The target was an acyl carrier protein from Nocardiaceae, and the starting design was a nanobody. All structures here were computer models, so every effect on binding is a prediction rather than a measurement.

Target sequence: MSETLAGVADIATAFGSATGISRDLRPDDSLTKDLGIDSIASIEMMGLLESRFGVNLIDNPRIVGTETVLQLVDLINDLQTGRVA

Starting nanobody, numbered sequentially along the chain: EVQLLESGGGLVQPGGSLRLSCAASGRTSSLFAMGWFRQAPGKGREFVATIVRIFGIKYYGDSVKGRFTISRDNSKNTAYLQMNSLRAEDTAVYYCAAATKPSRTYGGPADYDYWGQGTQVTVSS

A model of the two together, with the target as the first chain:
């Protein structure tokens, strides 16, 4: 089965679902400063992304240091390539 | 089980600065938020600041907004509270707190499962 890798568009979809805001995202957008993601939206986004990609983000220590859209993409993809046999 | 250890409290002149540290040990990957409350004599615990694990989302109490900054060092499981422009009304025992579950707000003491022993901050001329 092919690995499914995350992209910026997948983050945008989860952001839109969690907040109701549809917009294009840039890799360098700050999740808190540019996107304004609050605690409630962040939990919903993490649930959507975890379900989509089959990874555990909420419990991963790297989520604490994840500040930009690209960093979130990289974390998801690192977890997929490290978990998928 | 999580243990929280505060440090950095002390005596400081008005207008001065202090940085508080809160080192978390034990099952720290279960923490959703780390934050600070303070308690002045004769008062209840007042919310100061919290940093949420997901994306480093930060919340501040109204009385400290713009003067205090919460941050974390991911490699040390340590939260910091940088306190600038200190005033006499900032005098209190400062408590580190940690939450193990997501919350709609992290502003109430009931949201937190673990508490430090407190560190005294005294702002006096």
């Amino acid at each position: 089965m092919s690995e499914t890798l995350a992209g910026v568009a997948d983050i945008a979809t989860a952001f839109g679902s969690a907040t109701g805001i549809s917009r294009d995202l840039r890799p360098d957008d700050s999740l808190t400063k540019d996107l304004g993601i609050d605690s409630i939206a962040s939990i919903e986004m993490m649930g959507l992304l975890e379900s989509r990609f089959g990874v555990n983000l909420i419990d991963n220590p790297r989520i604490v240091g994840t500040e930009t859209v690209l960093q979130l993409v990289d974390l998801i993809n690192d977890l997929q390539t490290g978990r998928v046999a | 089980e999580v243990q929280l250890l505060e440090s950095g409290g002390g005596l400081v002149q008005p207008g001065g600065s202090l940085r508080l540290s809160c080192a978390a040990s034990g099952r720290t990957s279960s923490l959703f938020a780390m934050g600070w409350f303070r308690q002045a004599p004769g008062k209840g615990r007042e919310f100061v600041a919290t940093i949420v694990r997901i994306f480093g989302i930060k919340y501040y109490g109204d009385s400290v907004k713009g003067r205090f900054t919460i941050s974390r060092d991911n490699s040390k499981n340590t939260a910091y509270l940088q306190m600038n422009s200190l005033r006499a009304e900032d005098t209190a025992v400062y408590y580190c707190a940690a939450a193990t579950k997501p919350s709609r707000t992290y502003g109430g003491p009931a949201d937190y499962d673990y508490w430090g022993q407190g560190t005294q901050v005294t702002v006096s001329s």

The nanobody sat mainly on its CDR2 loop. Its Phe55 nestled among the target's Leu31, Ile37, Ser42, Met46, Ile63, Thr66 and Leu72, with a backbone hydrogen bond to Ile63, while its Ile54 lay against Ser42, Ile43, Met46 and Ile58. CDR1 reached the target's Ile58, CDR3 reached Ile40 and Ile43, and the framework touched Val64.

The first round made four substitutions in the binder: Ser30Arg in CDR1, Val52Thr and Arg53Gln in CDR2, and Arg104Asn in CDR3. Ser30 had no stable contact, and Val52 grazed the target's Ser39. Arg53 hydrogen-bonded to the backbone of target Ile58 and touched Ile63 and Val64, while Arg104 rested on Ile40. Once these changes were made, the binder was predicted to grip more tightly, and all four were kept. Arg30 now lay against Ile58, and Gln53 retained the Ile58 bond. The backbones of Gln53 and the binder's Gly56 both bonded to target Val64, although the binder's Tyr59 lost its hold on Ser39. Closer backbone pairing may have helped, but no single substitution could be credited.

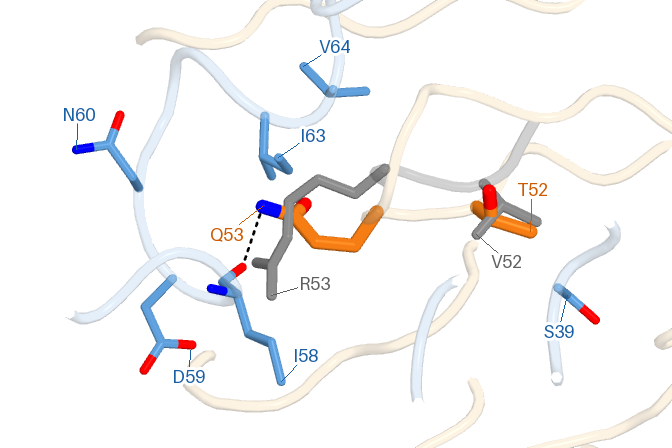
Arg53Gln and Val52Thr near target Ser39, Ile58, Ile63 and Val64, with old side chains gray, new ones orange and target residues blue. In every panel, a dashed line is a polar contact in that particular model; only those that persist from model to model count as bonds in the text.

Next came Tyr59Thr in CDR2 and Ser103Thr in CDR3. Tyr59 by now only brushed the target's Asp38 and Ser39, and Ser103 bonded to Ser39 through its backbone. Predicted binding improved over the best design so far, and both were carried forward. Thr103 kept that bond, Thr59 made no lasting contact, and the framework's Ser75 settled against target Pro61. The tyrosine appeared dispensable, though the contacts did not clearly explain the gain.

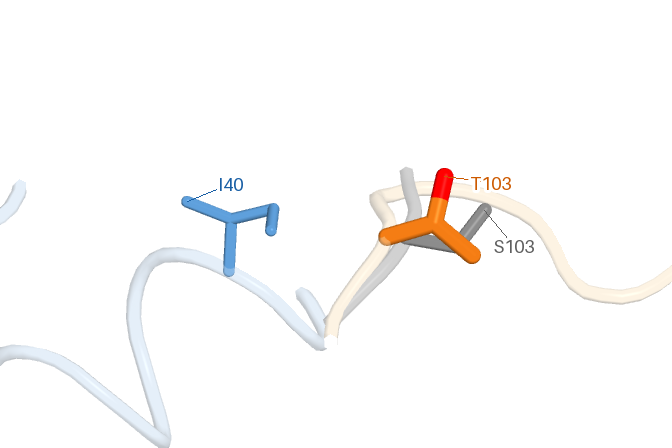
Ser103Thr beside target Ile40.

Round three paired Gln53Arg with Asn104Asp. Gln53 bonded to the backbone of target Ile58, and Asn104 leaned on Ile40. In the modelled complex, this variant bound far less favorably than the best design so far. Arg53 added a bond to the backbone of target Asp59, but the binder's Phe55 lost its Ile63 bond and Thr66 contact, and Ile54 left Ile43. CDR2 may have been unseated, and Asp104 may also have been repelled by the target's Asp38.

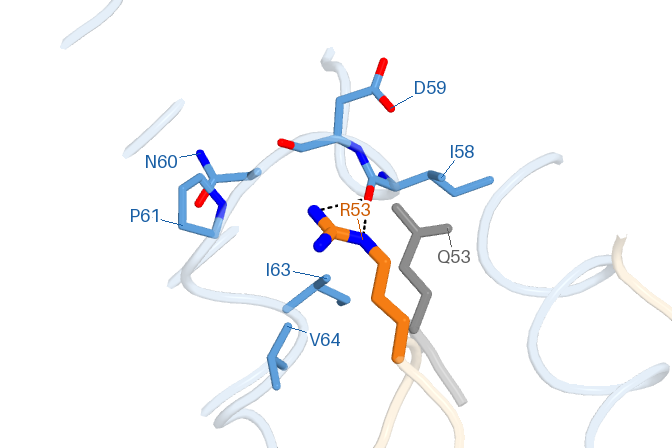
Gln53Arg near target Ile58, Asp59, Ile63 and Val64.

Gln53Asn and Phe55Tyr then altered the residue bonded to target Ile58 and the ring in the largely hydrophobic pocket. Against the best design so far, the prediction was much weaker binding. No reliable pose emerged, so contacts could not be read. A hydroxyl is costly to bury among nonpolar side chains, and asparagine has less reach than glutamine; either could have mattered.

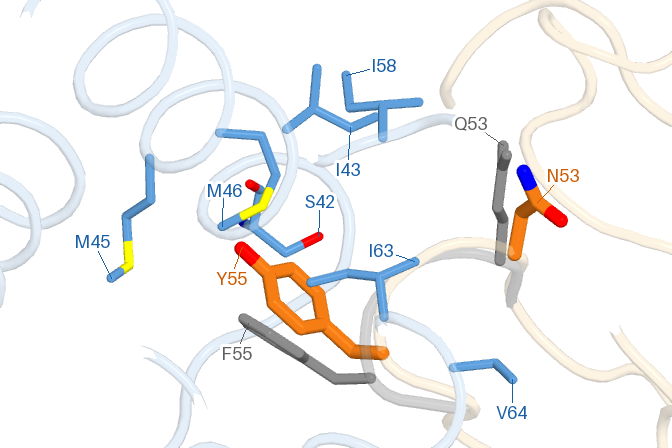
Phe55Tyr and Gln53Asn laid onto the earlier pose, near target Met46, Ile58 and Ile63.

Round five combined Ser29Val in CDR1 with Gln53Tyr. Ser29 hydrogen-bonded to the target's Asp59, and Gln53 to the Ile58 backbone. Predicted engagement of the target waned. Val29 made no stable contact, and the binder's Asn104 slipped off Ile40, although Tyr53 kept the backbone bond and lay against Ile58 and Ile63. That extra packing apparently brought no net benefit in this pairing.

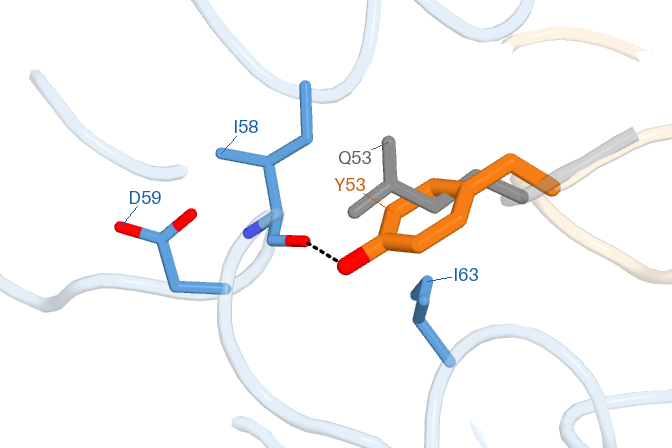
Gln53Tyr beside target Ile58, Asp59 and Ile63.

The next round introduced Ser29Lys, Arg30Ser and Phe32Ala in CDR1, with Tyr106His in CDR3. The old residues touched the target's Asp59, Ile58, Ile43 and Ser39, respectively. When binding was computed, the variant held the target far less strongly than the best design so far. Lys29 merely skimmed Asp59, and the other three lost their contacts. Stripping so much from the rim of the interface probably accounted for the drop.

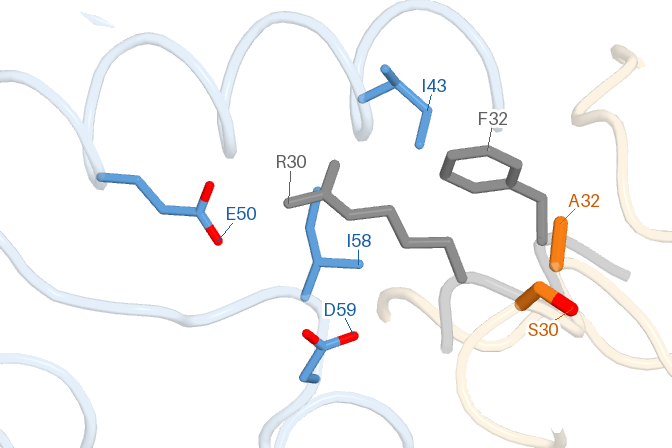
Arg30Ser and Phe32Ala near target Ile43, Glu50, Ile58 and Asp59.

Ser29His, Phe32Asp, Pro102Trp and Tyr106His followed. The binder's Phe32 and Pro102 both rested on target Ile43, while Ser29 and Tyr106 bonded to Asp59 and Ser39. With these in place, the binder was expected to grip far more loosely. The model could not place it with confidence. A charge and a bulky ring beside the nonpolar Ile43 were plausible, but unproven, causes.

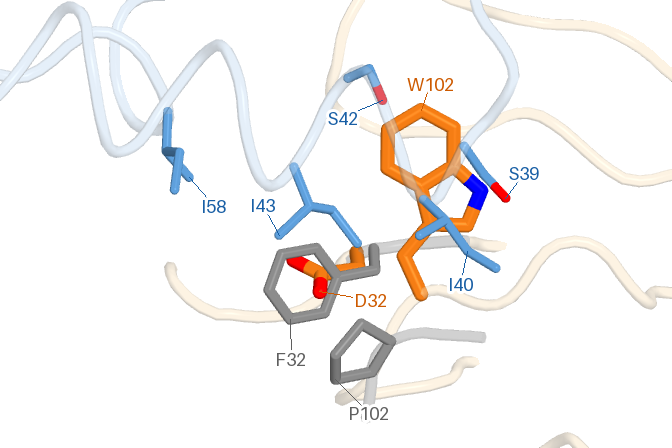
Pro102Trp and Phe32Asp near target Ile40, Ile43 and Ile58.

Round eight tried Ala99Ser alone, at a CDR3 position with no steady hold on the target. Computed binding improved, and this became the best design so far. Ser99 made no contact either, but the binder's Asn104 now lay against target Asp38 and bonded to the backbones of Ser39 and Ile40. Meanwhile, Pro102 eased off Ile43 and Tyr106 lost its Ser39 bond. The serine probably acted indirectly, by adjusting the shape of the loop.

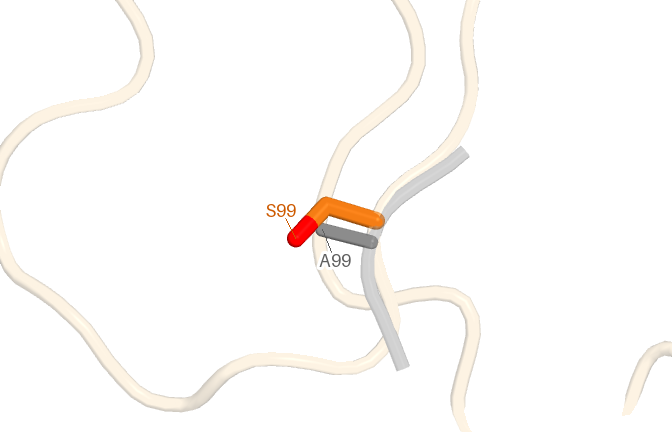
Ala99Ser, with no target residue close enough to be drawn.

Phe55His and Pro102Arg next changed the ring in the pocket and a proline that only grazed target Ile40 and Ile43. In the models, this variant bound much less favorably than the best design so far. It found no dependable pose. Histidine is smaller and more polar than phenylalanine and may have suited the pocket poorly, though arginine could also have disturbed CDR3.

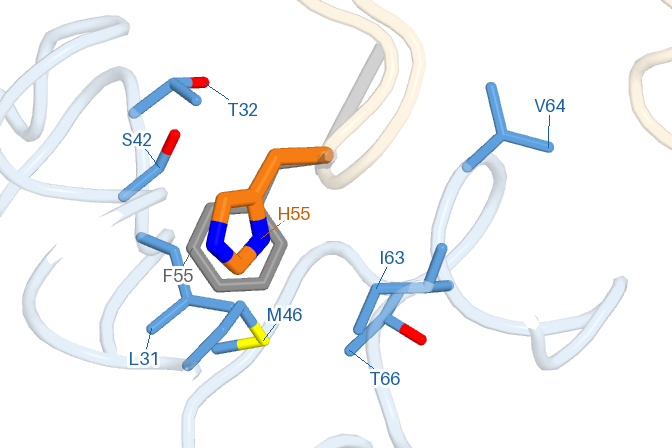
Phe55His laid onto the earlier pose, among target Leu31, Met46, Ile63 and Thr66.

Round ten revisited Ser29Val, this time with Asp111Pro in CDR3. Ser29 bonded to target Asp59, whereas Asp111 had no regular partner on the target. Compared with the best design so far, predicted binding was stronger, and both were adopted. Neither new residue made a steady contact, but the binder's Arg30 formed a salt bridge with Asp59. Arginine may have taken over the serine's partner, and proline may have stiffened CDR3. Since Ser29Val had also appeared in a losing pair, it could not be credited alone.

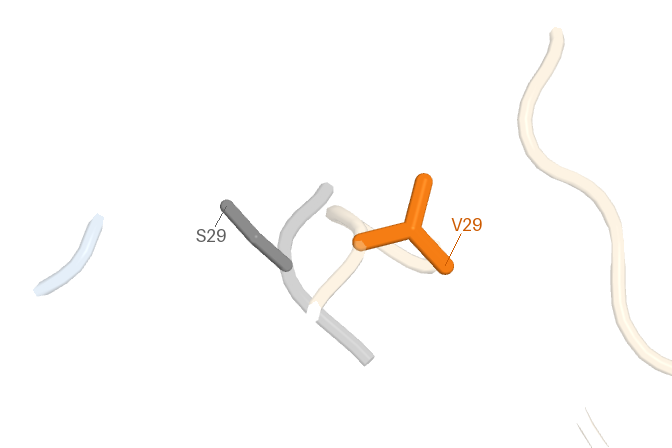
Ser29Val, with the old binder laid onto the new pose and no target residue near enough to be drawn.

Phe32His and Thr52Asn came next. Phe32 lay against target Ile43, and Thr52 lightly touched Ser39 and Val64. Modelled engagement waned sharply. Asn52 gained a hydrogen bond to Ser39, but His32 left Ile43 and only brushed Ile58, and the framework's Ser75 lost Pro61. One new polar bond seemingly could not replace the nonpolar packing.

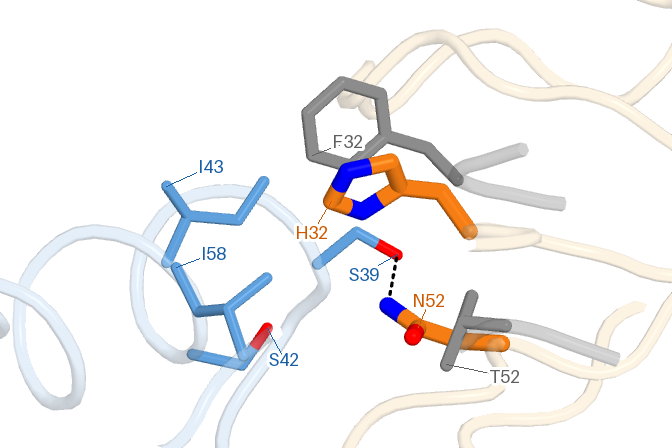
Thr52Asn and Phe32His near target Ser39, Ile43 and Ile58.

Round twelve tested Ile57Phe by itself, at a CDR2 position that rested on target Asp38. Assessed for binding, the variant was predicted to be far weaker than the best design so far. The ring lay against target Thr32 instead of Asp38. This edge of the site probably suited the compact, branched isoleucine better than a broad aromatic group.

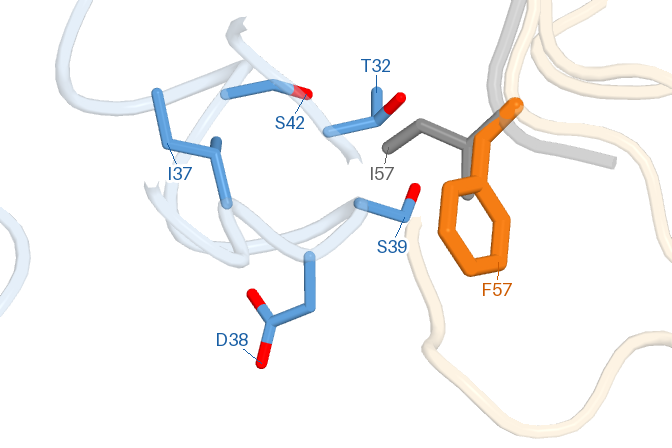
Ile57Phe near target Thr32, Ile37 and Asp38.

Gln53Trp was then paired with Thr103Ser. Gln53 bonded to the backbone of target Ile58, and the backbone of Thr103 to Ser39. Once both were replaced, the predicted grip was much looser. Yet both bonds survived, and Trp53 added packing on Asp59 and Ile63 and a backbone bond with Val64. The contacts did not explain the loss, a reminder that touching more of the target need not help.

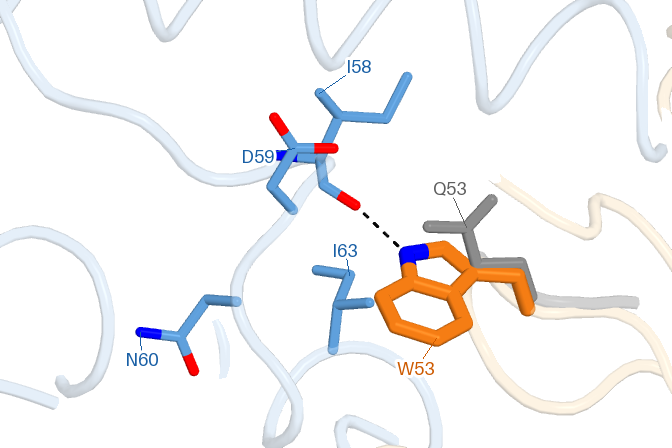
Gln53Trp beside target Ile58, Asp59, Asn60 and Ile63.

Round fourteen made Phe32Arg and Tyr106Leu. Phe32 covered target Ile43, and Tyr106 now only skimmed Ser39. Predicted binding deteriorated markedly from the best design so far. Arg32 made just glancing contact with Ile43 and Ile58, and Leu106 had no stable partner. As in the other variants at position 32, losing the phenyl ring against Ile43 was a likely contributor.

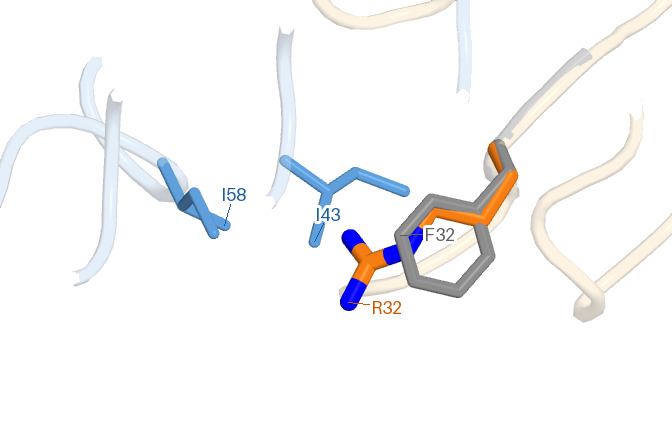
Phe32Arg between target Ile43 and Ile58.

Gln53Thr, Ile54Lys, Phe55Tyr and Thr103Ser arrived together. They replaced the residues bonded to target Ile58 and Ser39, along with the two that filled the hydrophobic patch around Met46. The modelled variant bound far less favorably than the best design so far. No trustworthy pose was obtained. Pushing a charge and a hydroxyl into that patch was probably costly.

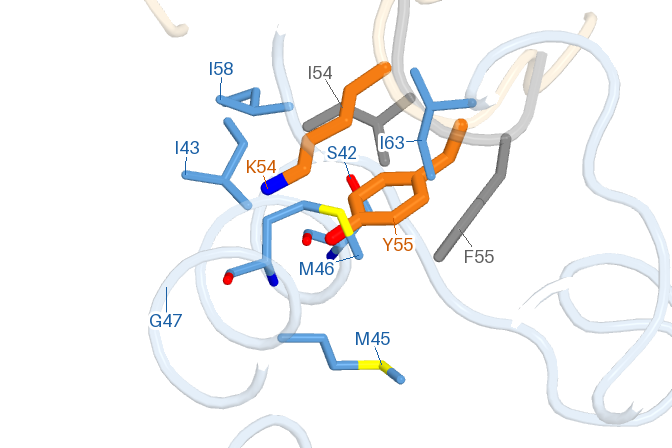
Phe55Tyr and Ile54Lys laid onto the earlier pose, near target Ile43, Met46, Ile58 and Ile63.

Round sixteen made two conservative substitutions, Thr52Ser and Ile57Leu. Thr52 grazed target Ser39 and Val64, and Ile57 leaned on Asp38. Relative to the best design so far, the prediction was weaker binding. Ser52 kept the same light contacts, and Leu57 touched Thr32 as well as Asp38, so lost contacts were not the explanation. Both changes removed branching next to the backbone, which may have helped hold CDR2 in shape.

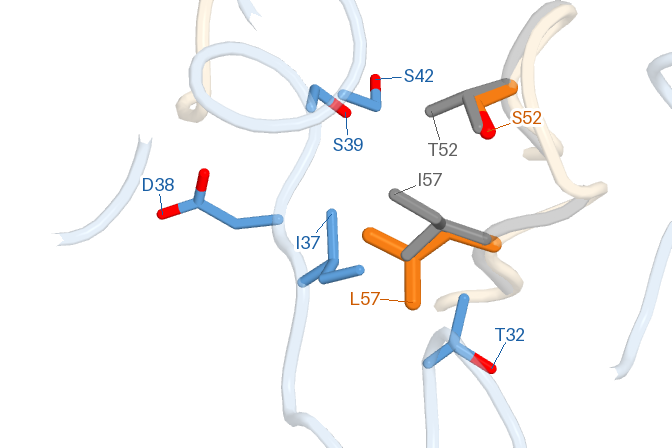
Ile57Leu and Thr52Ser near target Thr32, Asp38 and Ser39.

Arg30Ser and Gln53Leu followed. Arg30 lay on target Ile58 and formed the salt bridge with Asp59, while Gln53 bonded to the Ile58 backbone. Computed engagement of the target waned. Both polar links vanished, leaving only faint contacts, which suggested that this target loop favored polar partners.

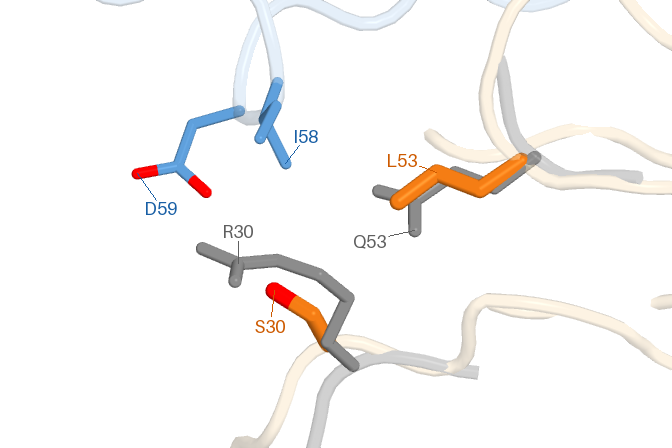
Gln53Leu and Arg30Ser beside target Ile58 and Asp59.

Asn104Tyr was tried alone. Asn104 packed against target Asp38 and Ile40, and hydrogen-bonded to Asp38 and the backbones of Ser39 and Ile40. The variant was predicted to bind far less strongly than the best design so far. Tyr104 simply rested on Ser39, with all those bonds gone. A small amide can both donate and accept hydrogen bonds at close range, an arrangement the long ring probably could not reproduce.

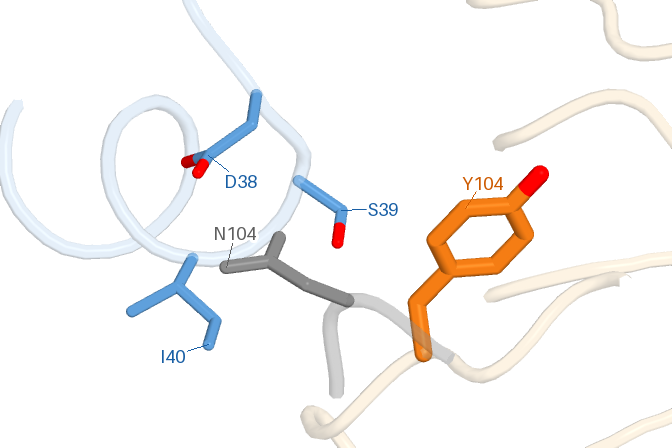
Asn104Tyr beside target Asp38, Ser39 and Ile40.

Gln53Tyr and Phe55Tyr again changed the partner of target Ile58 and the ring in the pocket. With both made, the binder was expected to grip much more loosely. Its position was uncertain, as in every variant that replaced Phe55. That pattern pointed to the pocket, although Phe55 was never changed alone.

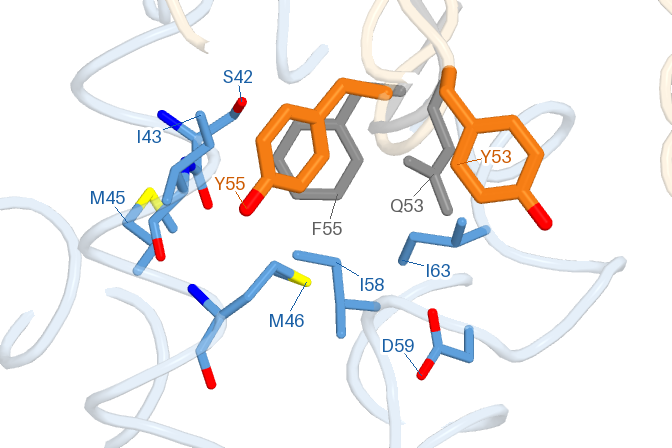
Phe55Tyr and Gln53Tyr laid onto the earlier pose, near target Met46, Ile58, Asp59 and Ile63.

The best design overall was the one from round ten, which had a confidently modelled interface and was predicted to bind far better than the start. It carried Ser29Val, Ser30Arg, Val52Thr, Arg53Gln, Tyr59Thr, Ala99Ser, Ser103Thr, Arg104Asn and Asp111Pro.

Final sequence: EVQLLESGGGLVQPGGSLRLSCAASGRTVRLFAMGWFRQAPGKGREFVATITQIFGIKTYGDSVKGRFTISRDNSKNTAYLQMNSLRAEDTAVYYCAASTKPTNTYGGPAPYDYWGQGTQVTVSS

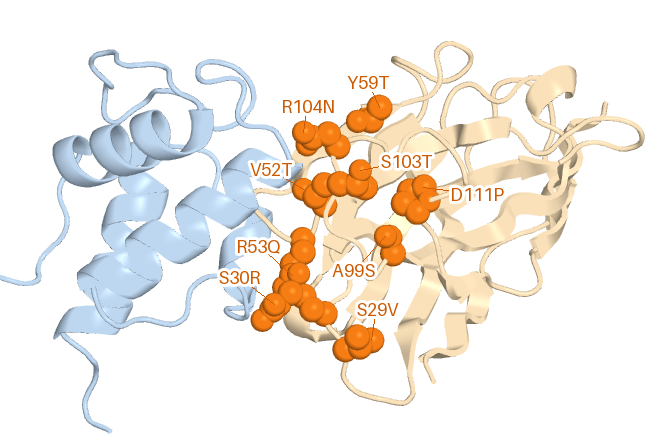
The final complex, with the target pale blue, the binder pale orange and side chains that differ from the start as orange spheres.

For this target, the predictions favored a hydrophobic center: the binder's Phe55 in the pocket lined by target Leu31, Ile37, Met46, Ile63 and Leu72, with Ile54 beside it and Phe32 on target Ile43. Around it they favored well-fitted polar partners, namely Arg30 for target Asp59, Gln53 for the Ile58 backbone, and the small amide of Asn104 for Asp38 through Ile40. Backbone bonds from the binder's Phe55, Gly56 and Thr103, and framework contacts with target Pro61 and Val64, completed the interface. Position 57 did best with isoleucine, and a serine at position 99 helped without touching the target.

The predictions disfavored aromatic bulk at binder positions 57 and 104. Less certainly, because those substitutions came in groups, they also argued against replacing Gln53, shrinking Phe32, or putting polar or charged side chains at positions 32, 54 and 55.